# Reading the interface of a minibinder for a GrpB family protein

The target is a GrpB family protein from Halobacteria. Its binding site spans strands, helices and loops, mixing hydrophobic and charged side chains. The binder is a helical protein of 64 residues. All structures and binding effects here come from computation rather than measurement.

Target sequence: MVDANDDPIELVPARYDAWRECFVAERDRVSDVLTGASLETTVARIEHVGSTAVPNLAAKDIVDLDIVVADGAVSDVSRAVEFELGGDRIENGDHWQPVFRRETGQRFNDHVFATSSDGWKISVVTRDLLRASPALRTEYETLKRDLTDDHDDLVAYSEGKTVFIERLLEVARTDDDLTFGFPVPTIES

Starting binder: MITEEEKDKKRFERAKKAYKGAMKYAKKNGFKISQFDEQMLWDLFYEGVVSRKQIEKLVKKKKK

Backbone model:
């Protein structure tokens, strides 16, 4: 059951090219903000992640960015983004501080992550595996649709998604053709 | 009629309140939440998929 005032955000058919253009524009806006704030040297990478970063995959119409920065710079970066671009920031400690915003009708989740955290690594690995496998995309879509039913057992929901992601991470660890530039993390229980 | 930005802010505030409450409840009851789980839970609250009560039930069930 959801809050009475908030309808679930719906999956929409794939709009990968449009979402990619939105990512590029937002990445450039973020980069400009950080240069103006003298924070550009803290940035390790800015990645398009989530389902909108995968071709031919239905997604909620929210473009996810991972803005990966030096440990210790997360708050400065997330505040600079919120201050200059607007939006609503969550301060989740030093590892992850997303800024939720809208630009010209498009929703963005600008996730600021510490380089040492595992969250952005999982996002990148998941994205790359779904990009490489139409079969995994189909399985993921089916899982997401099945798990949004009001009558779903929440234990089954949590376990189902966790099992799927753990399987993706294991595939990524064992596939000789995939390289990520970081050790593929495990999900802690 | 309210703007899209005002709708976004109200949705964010409700989701944040529910998420923070659920996280506090889980920690008080000894439930450990990984960095992956906290991101997943936040997404679920913001997307309108879960309620605080559902998370509280999950915490109680997993304590068994």

Each mutant is compared with the template, the best design so far, which stays in place unless a replacement is noted. Residues belong to the binder unless marked as the target's.

## The first helix

What does changing Arg11 to Phe do?

Result: The mutant is a poorer predicted binder. Arg11 hydrogen-bonds to the backbone of target Asp7 and rests against target Asp6 and Ile9. Phe keeps only the Ile9 contact, the pose shifts, and Arg14 loses its salt bridge to target Asp6. A nonpolar ring probably suits this acidic loop less well.

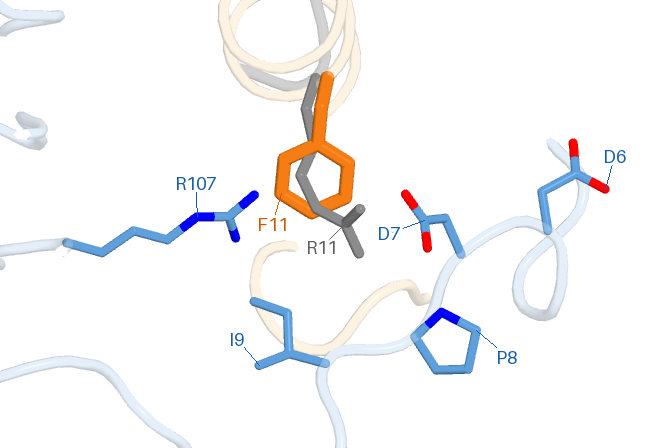
Arg11 to Phe near target Asp6, Asp7 and Ile9, with the old side chain gray, the new one orange and target residues blue. Dashes in these pictures mark polar contacts in a single prediction; some don't hold up in repeat predictions, and the text doesn't count them.

What happens when Tyr19 changes to Phe?

Result: Predicted affinity is higher, and this becomes the template. Tyr19 only grazes target Asn92 and Trp96, whereas Phe packs against Asn92, which also gains a hydrogen bond from Glu38. Losing the hydroxyl may let the ring settle closer.

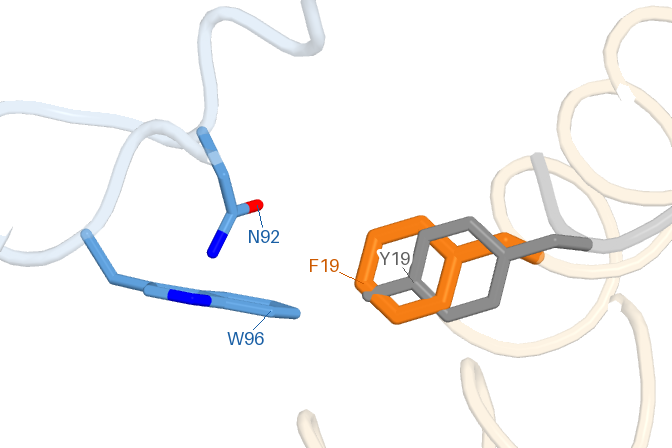
Tyr19 to Phe beside target Asn92 and Trp96.

## The second helix and its neighbors

How does Gln35 to Glu fare with Glu47 to Gly and Val49 to Thr?

Result: The combination is predicted to be neutral. Glu35 keeps the hydrogen bonds to the backbone of target Asp118 and Gly119, and Thr49 still touches target Ala4 and Asn5. Gly47 loses the salt bridge to target Lys60 but retains its backbone bond to target Ile9, which needs no side chain.

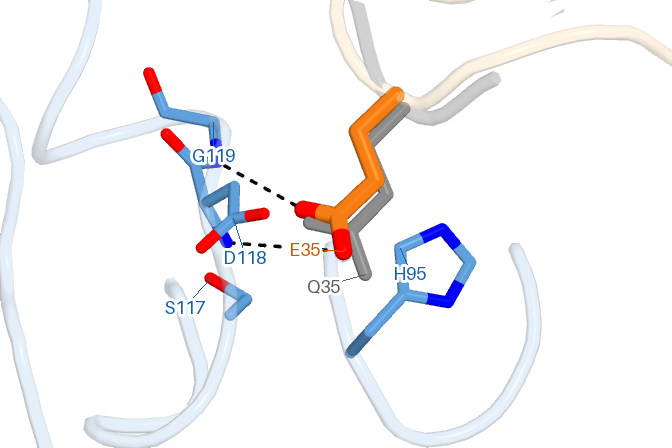
Gln35 to Glu with target His95, Ser117, Asp118 and Gly119.

What follows from changing Trp42 to Ile and Ser51 to Pro?

Result: This is expected to be a stronger binder and becomes the template. Like Trp, Ile42 packs against target Ile90, Trp96 and Phe100, while Tyr46 gains contacts with target Ile62 and Phe100. Position 51 has no lasting target contact either way. Ile may leave neighbors more room, or Pro may stiffen the loop; neither is tested alone.

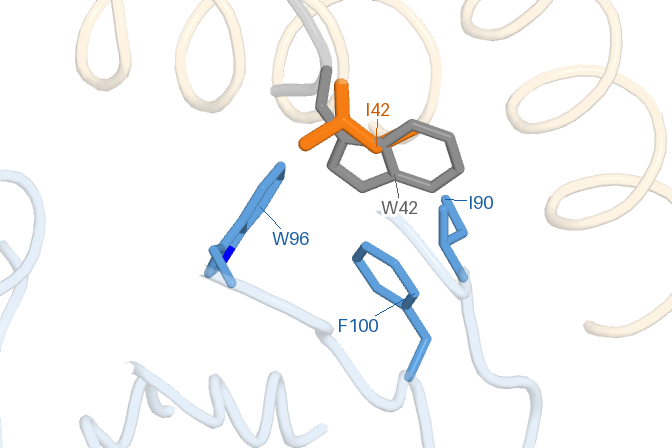
Trp42 to Ile against target Ile90, Trp96 and Phe100.

What about Asp8 to Asn with Val50 to Ala?

Result: Predicted affinity is far lower, and no reliable binding arrangement emerges. Asp8 forms salt bridges with target Arg102 and Arg107, and Val50 packs against target Leu154. Asn removes the charge and Ala trims the hydrophobic surface, so either could be responsible.

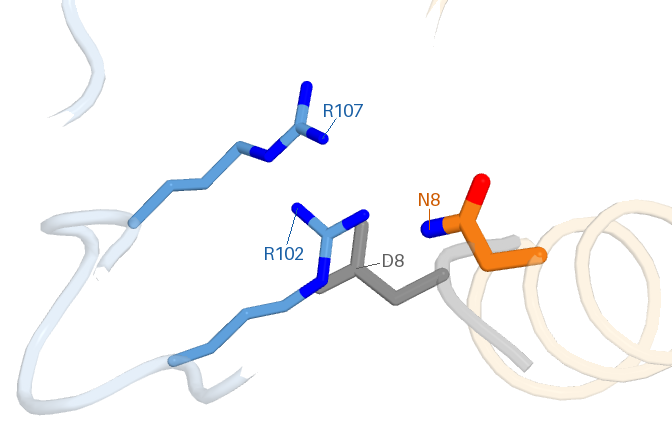
Asp8 to Asn near target Arg102 and Arg107.

What is the effect of Met40 to Leu with Lys57 to Glu?

Result: Predicted affinity is about the same. Leu40 takes over the packing against target Ser158 and Lys161. Position 57 touches target Val155 with either charge, suggesting that this contact relies on the side chain's carbon atoms.

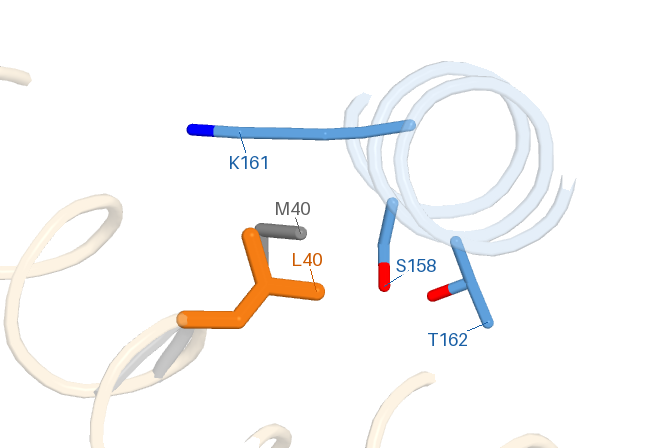
Met40 to Leu near target Ser158, Lys161 and Thr162.

How does the binder respond to Arg11 to His, Phe36 to Pro and Tyr46 to Leu?

Result: It is a much poorer predicted binder, with no dependable pose. In the template, Arg11 bonds to the backbone of target Asp7, Phe36 packs against target Ile122, Thr162, Ile165 and Ile187, and Tyr46 meets target Ile9, Ile62 and Phe100. All three shrink, and Pro may also distort the helix, so the cause is unresolved.

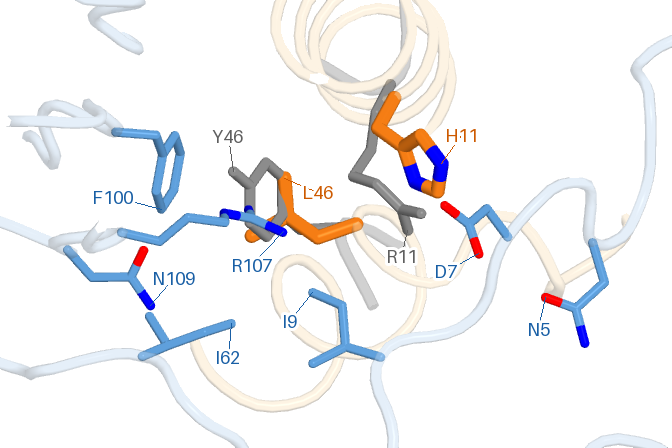
Tyr46 to Leu and Arg11 to His near target Asp7, Ile9, Ile62, Phe100 and Arg107.

What does Ile42 to Asp do?

Result: The change is predicted to be strongly deleterious, and the binder cannot be placed with confidence. Target Ile90, Trp96 and Phe100 accommodate either Trp or Ile here. Burying a charge against that hydrophobic patch is probably costly.

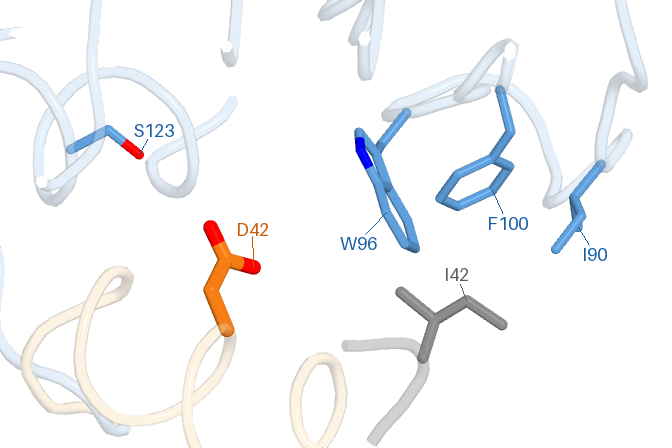
Ile42 to Asp, laid onto the template's pose, with target Ile90, Trp96 and Phe100.

## Along the binder's flanks

What comes of Lys9 to Gly, Arg14 to Glu and Leu44 to Ala?

Result: The mutant is expected to be a much weaker binder. Gly9 loses the salt bridge to target Asp88, Glu14 gives up a faint contact with target Asp6, and the smaller Ala44 still touches target Tyr157. Lost attraction, a looser helix and thinner packing could all contribute.

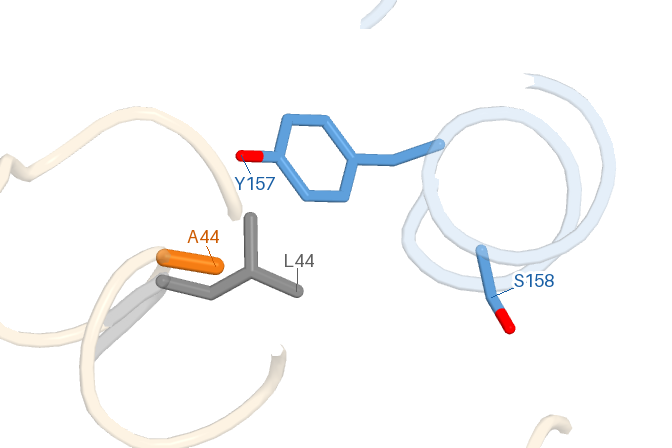
Leu44 to Ala beside target Tyr157 and Ser158.

How do Ile2 to Glu, Lys7 to Asn and Lys10 to Tyr affect the design?

Result: Together they are expected to hurt. The original residues make little or no target contact, whereas Asn7 packs against target Val2, Glu2 brushes it, and Tyr10 meets target Ala4. These added contacts do not explain the decline.

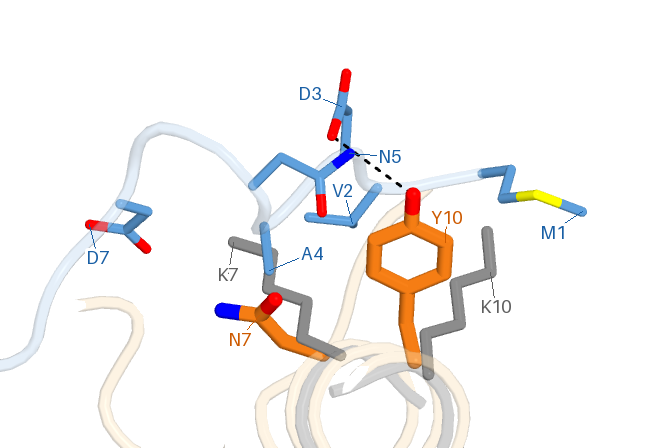
Lys10 to Tyr and Lys7 to Asn near target Val2, Ala4 and Asn5.

What about Ile2 to Leu, Met40 to Leu and Gly48 to Asn?

Result: The mutant is a better predicted binder and becomes the template. Position 2 stays free of the target, and Leu40 preserves the contacts with target Ser158 and Lys161. Gly48 scarcely reaches target Pro8, but Asn48 packs against target Leu154, and Arg14 gains a salt bridge to target Asp7. Asn48 is a plausible contributor, though it is not tested alone.

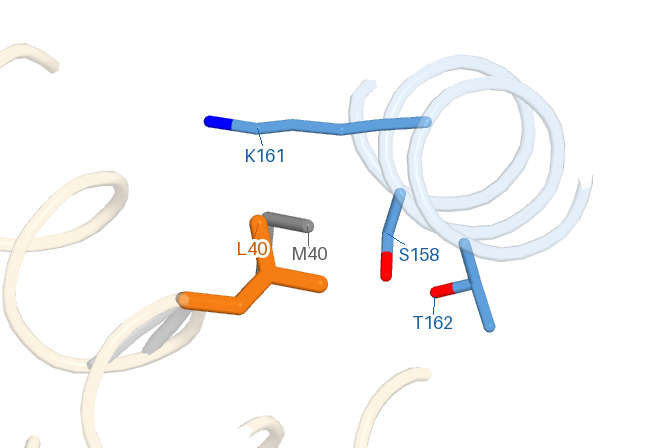
Met40 to Leu with target Ser158, Lys161 and Thr162.

## Charged and hydrophobic patches

What happens when Asp8 changes to Glu?

Result: Predicted affinity is lower. Glu keeps the salt bridges to target Arg102 and Arg107, but those from Glu4 to target Arg102 and from Arg11 to target Asp7 disappear. The longer side chain may disturb the neighboring charge pairs.

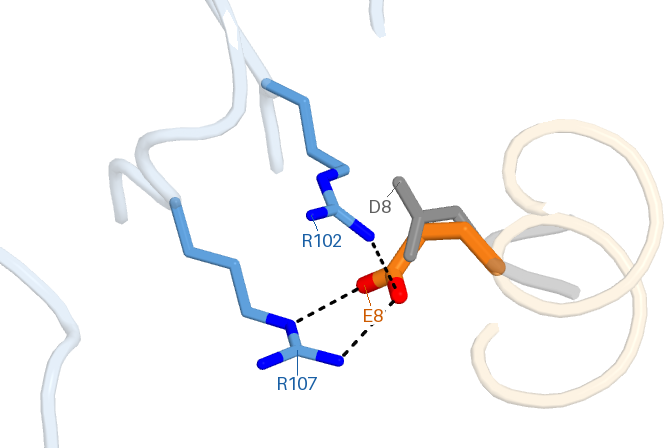
Asp8 to Glu with target Arg102 and Arg107.

How does Lys7 to Asp fare with Phe36 to Ile and Leu40 to Ser?

Result: The set is expected to hurt greatly, leaving no trustworthy pose. Lys7 only skims target Ala4, whereas Phe36 nestles among target Ile122, Thr162, Ile165 and Ile187, and Leu40 covers target Ser158 and Lys161. Reduced packing at 36 and 40 is a likely cause, though the changes are not separated.

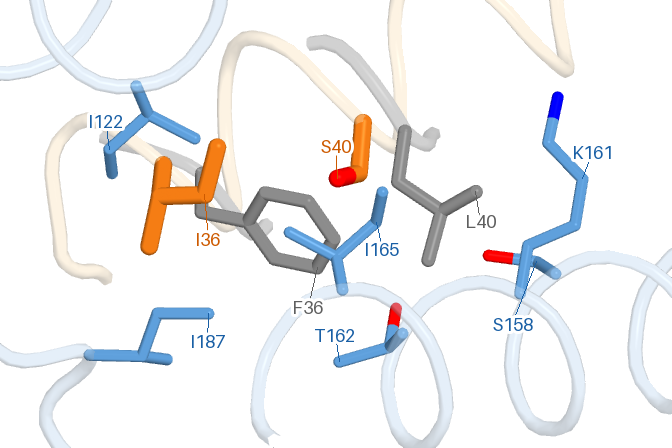
Phe36 to Ile and Leu40 to Ser near target Ile122, Ser158, Lys161, Ile165 and Ile187.

What does Val50 to Ala do by itself?

Result: It gives a far poorer predicted binder whose placement is uncertain. Val50 may be needed to cover target Leu154 or to support its own loop. This change could account for the earlier loss when paired with Asp8 to Asn, so the effect of Asn8 remains unknown.

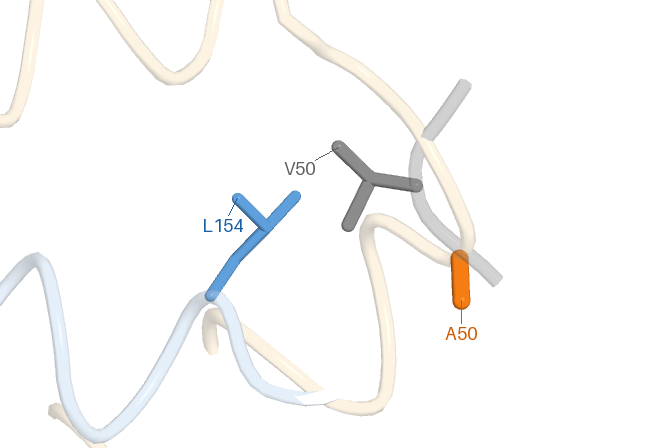
Val50 to Ala, laid onto the template's pose, beside target Leu154.

What is the effect of Gln39 to Met?

Result: The change is predicted to be neutral. Met keeps the packing against target Trp96 and Phe113 and adds target Gly119, while Arg11 and Arg14 lose salt bridges to the acidic loop. Side-chain length may matter more here than polarity.

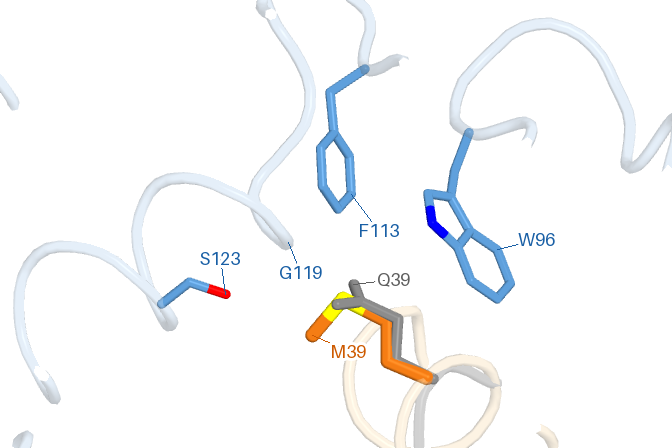
Gln39 to Met with target Trp96, Phe113 and Gly119.

What follows from Gln35 to Ser, Glu47 to Val and Lys61 to Gly?

Result: Predicted affinity is much lower. Ser35 loses the hydrogen bonds to target Asp118 and Gly119. Val47 keeps the backbone bond to target Ile9 but not the salt bridge to target Lys60. Gly61 loses its packing on target Val155 and its salt bridge to target Glu159. An earlier mutant tolerates losing the Lys60 bridge, which points tentatively toward positions 35 and 61.

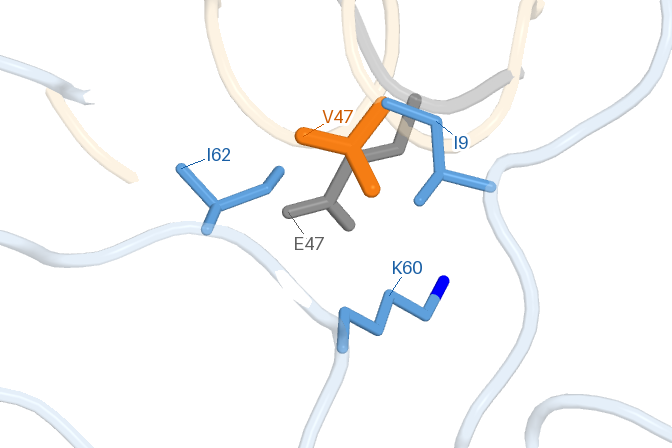
Glu47 to Val near target Ile9, Lys60 and Ile62.

## What this target wants

The best design carries Ile2 to Leu, Tyr19 to Phe, Met40 to Leu, Trp42 to Ile, Gly48 to Asn and Ser51 to Pro. It is a far better predicted binder than the start, with a confidently modelled interface.

Final binder: MLTEEEKDKKRFERAKKAFKGAMKYAKKNGFKISQFDEQLLIDLFYENVVPRKQIEKLVKKKKK

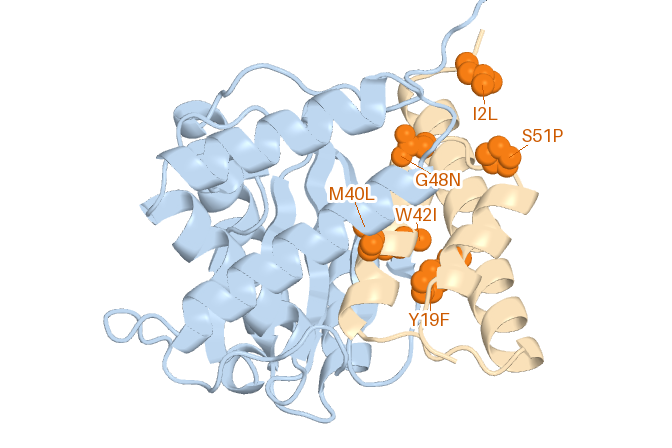
The final complex, with the target pale blue, the binder pale orange and side chains that differ from the start as orange spheres.

The predictions favor hydrophobic side chains at 42, against target Ile90, Trp96 and Phe100, and at 50, where Val meets target Leu154. They prefer Phe to Tyr at 19. Among charged positions, they favor Asp over Glu at 8, facing target Arg102 and Arg107, and Arg over Phe at 11, beside the acidic loop.

Combined changes give weaker support for keeping aromatic Phe36 and Tyr46, Leu or Met at 40, Gln or Glu at 35, and Lys at 9 and 61. Position 39 accepts Gln or Met. The predictions argue against placing Asp at 42, trimming Val50 to Ala, or assuming that extra contacts mean a better design.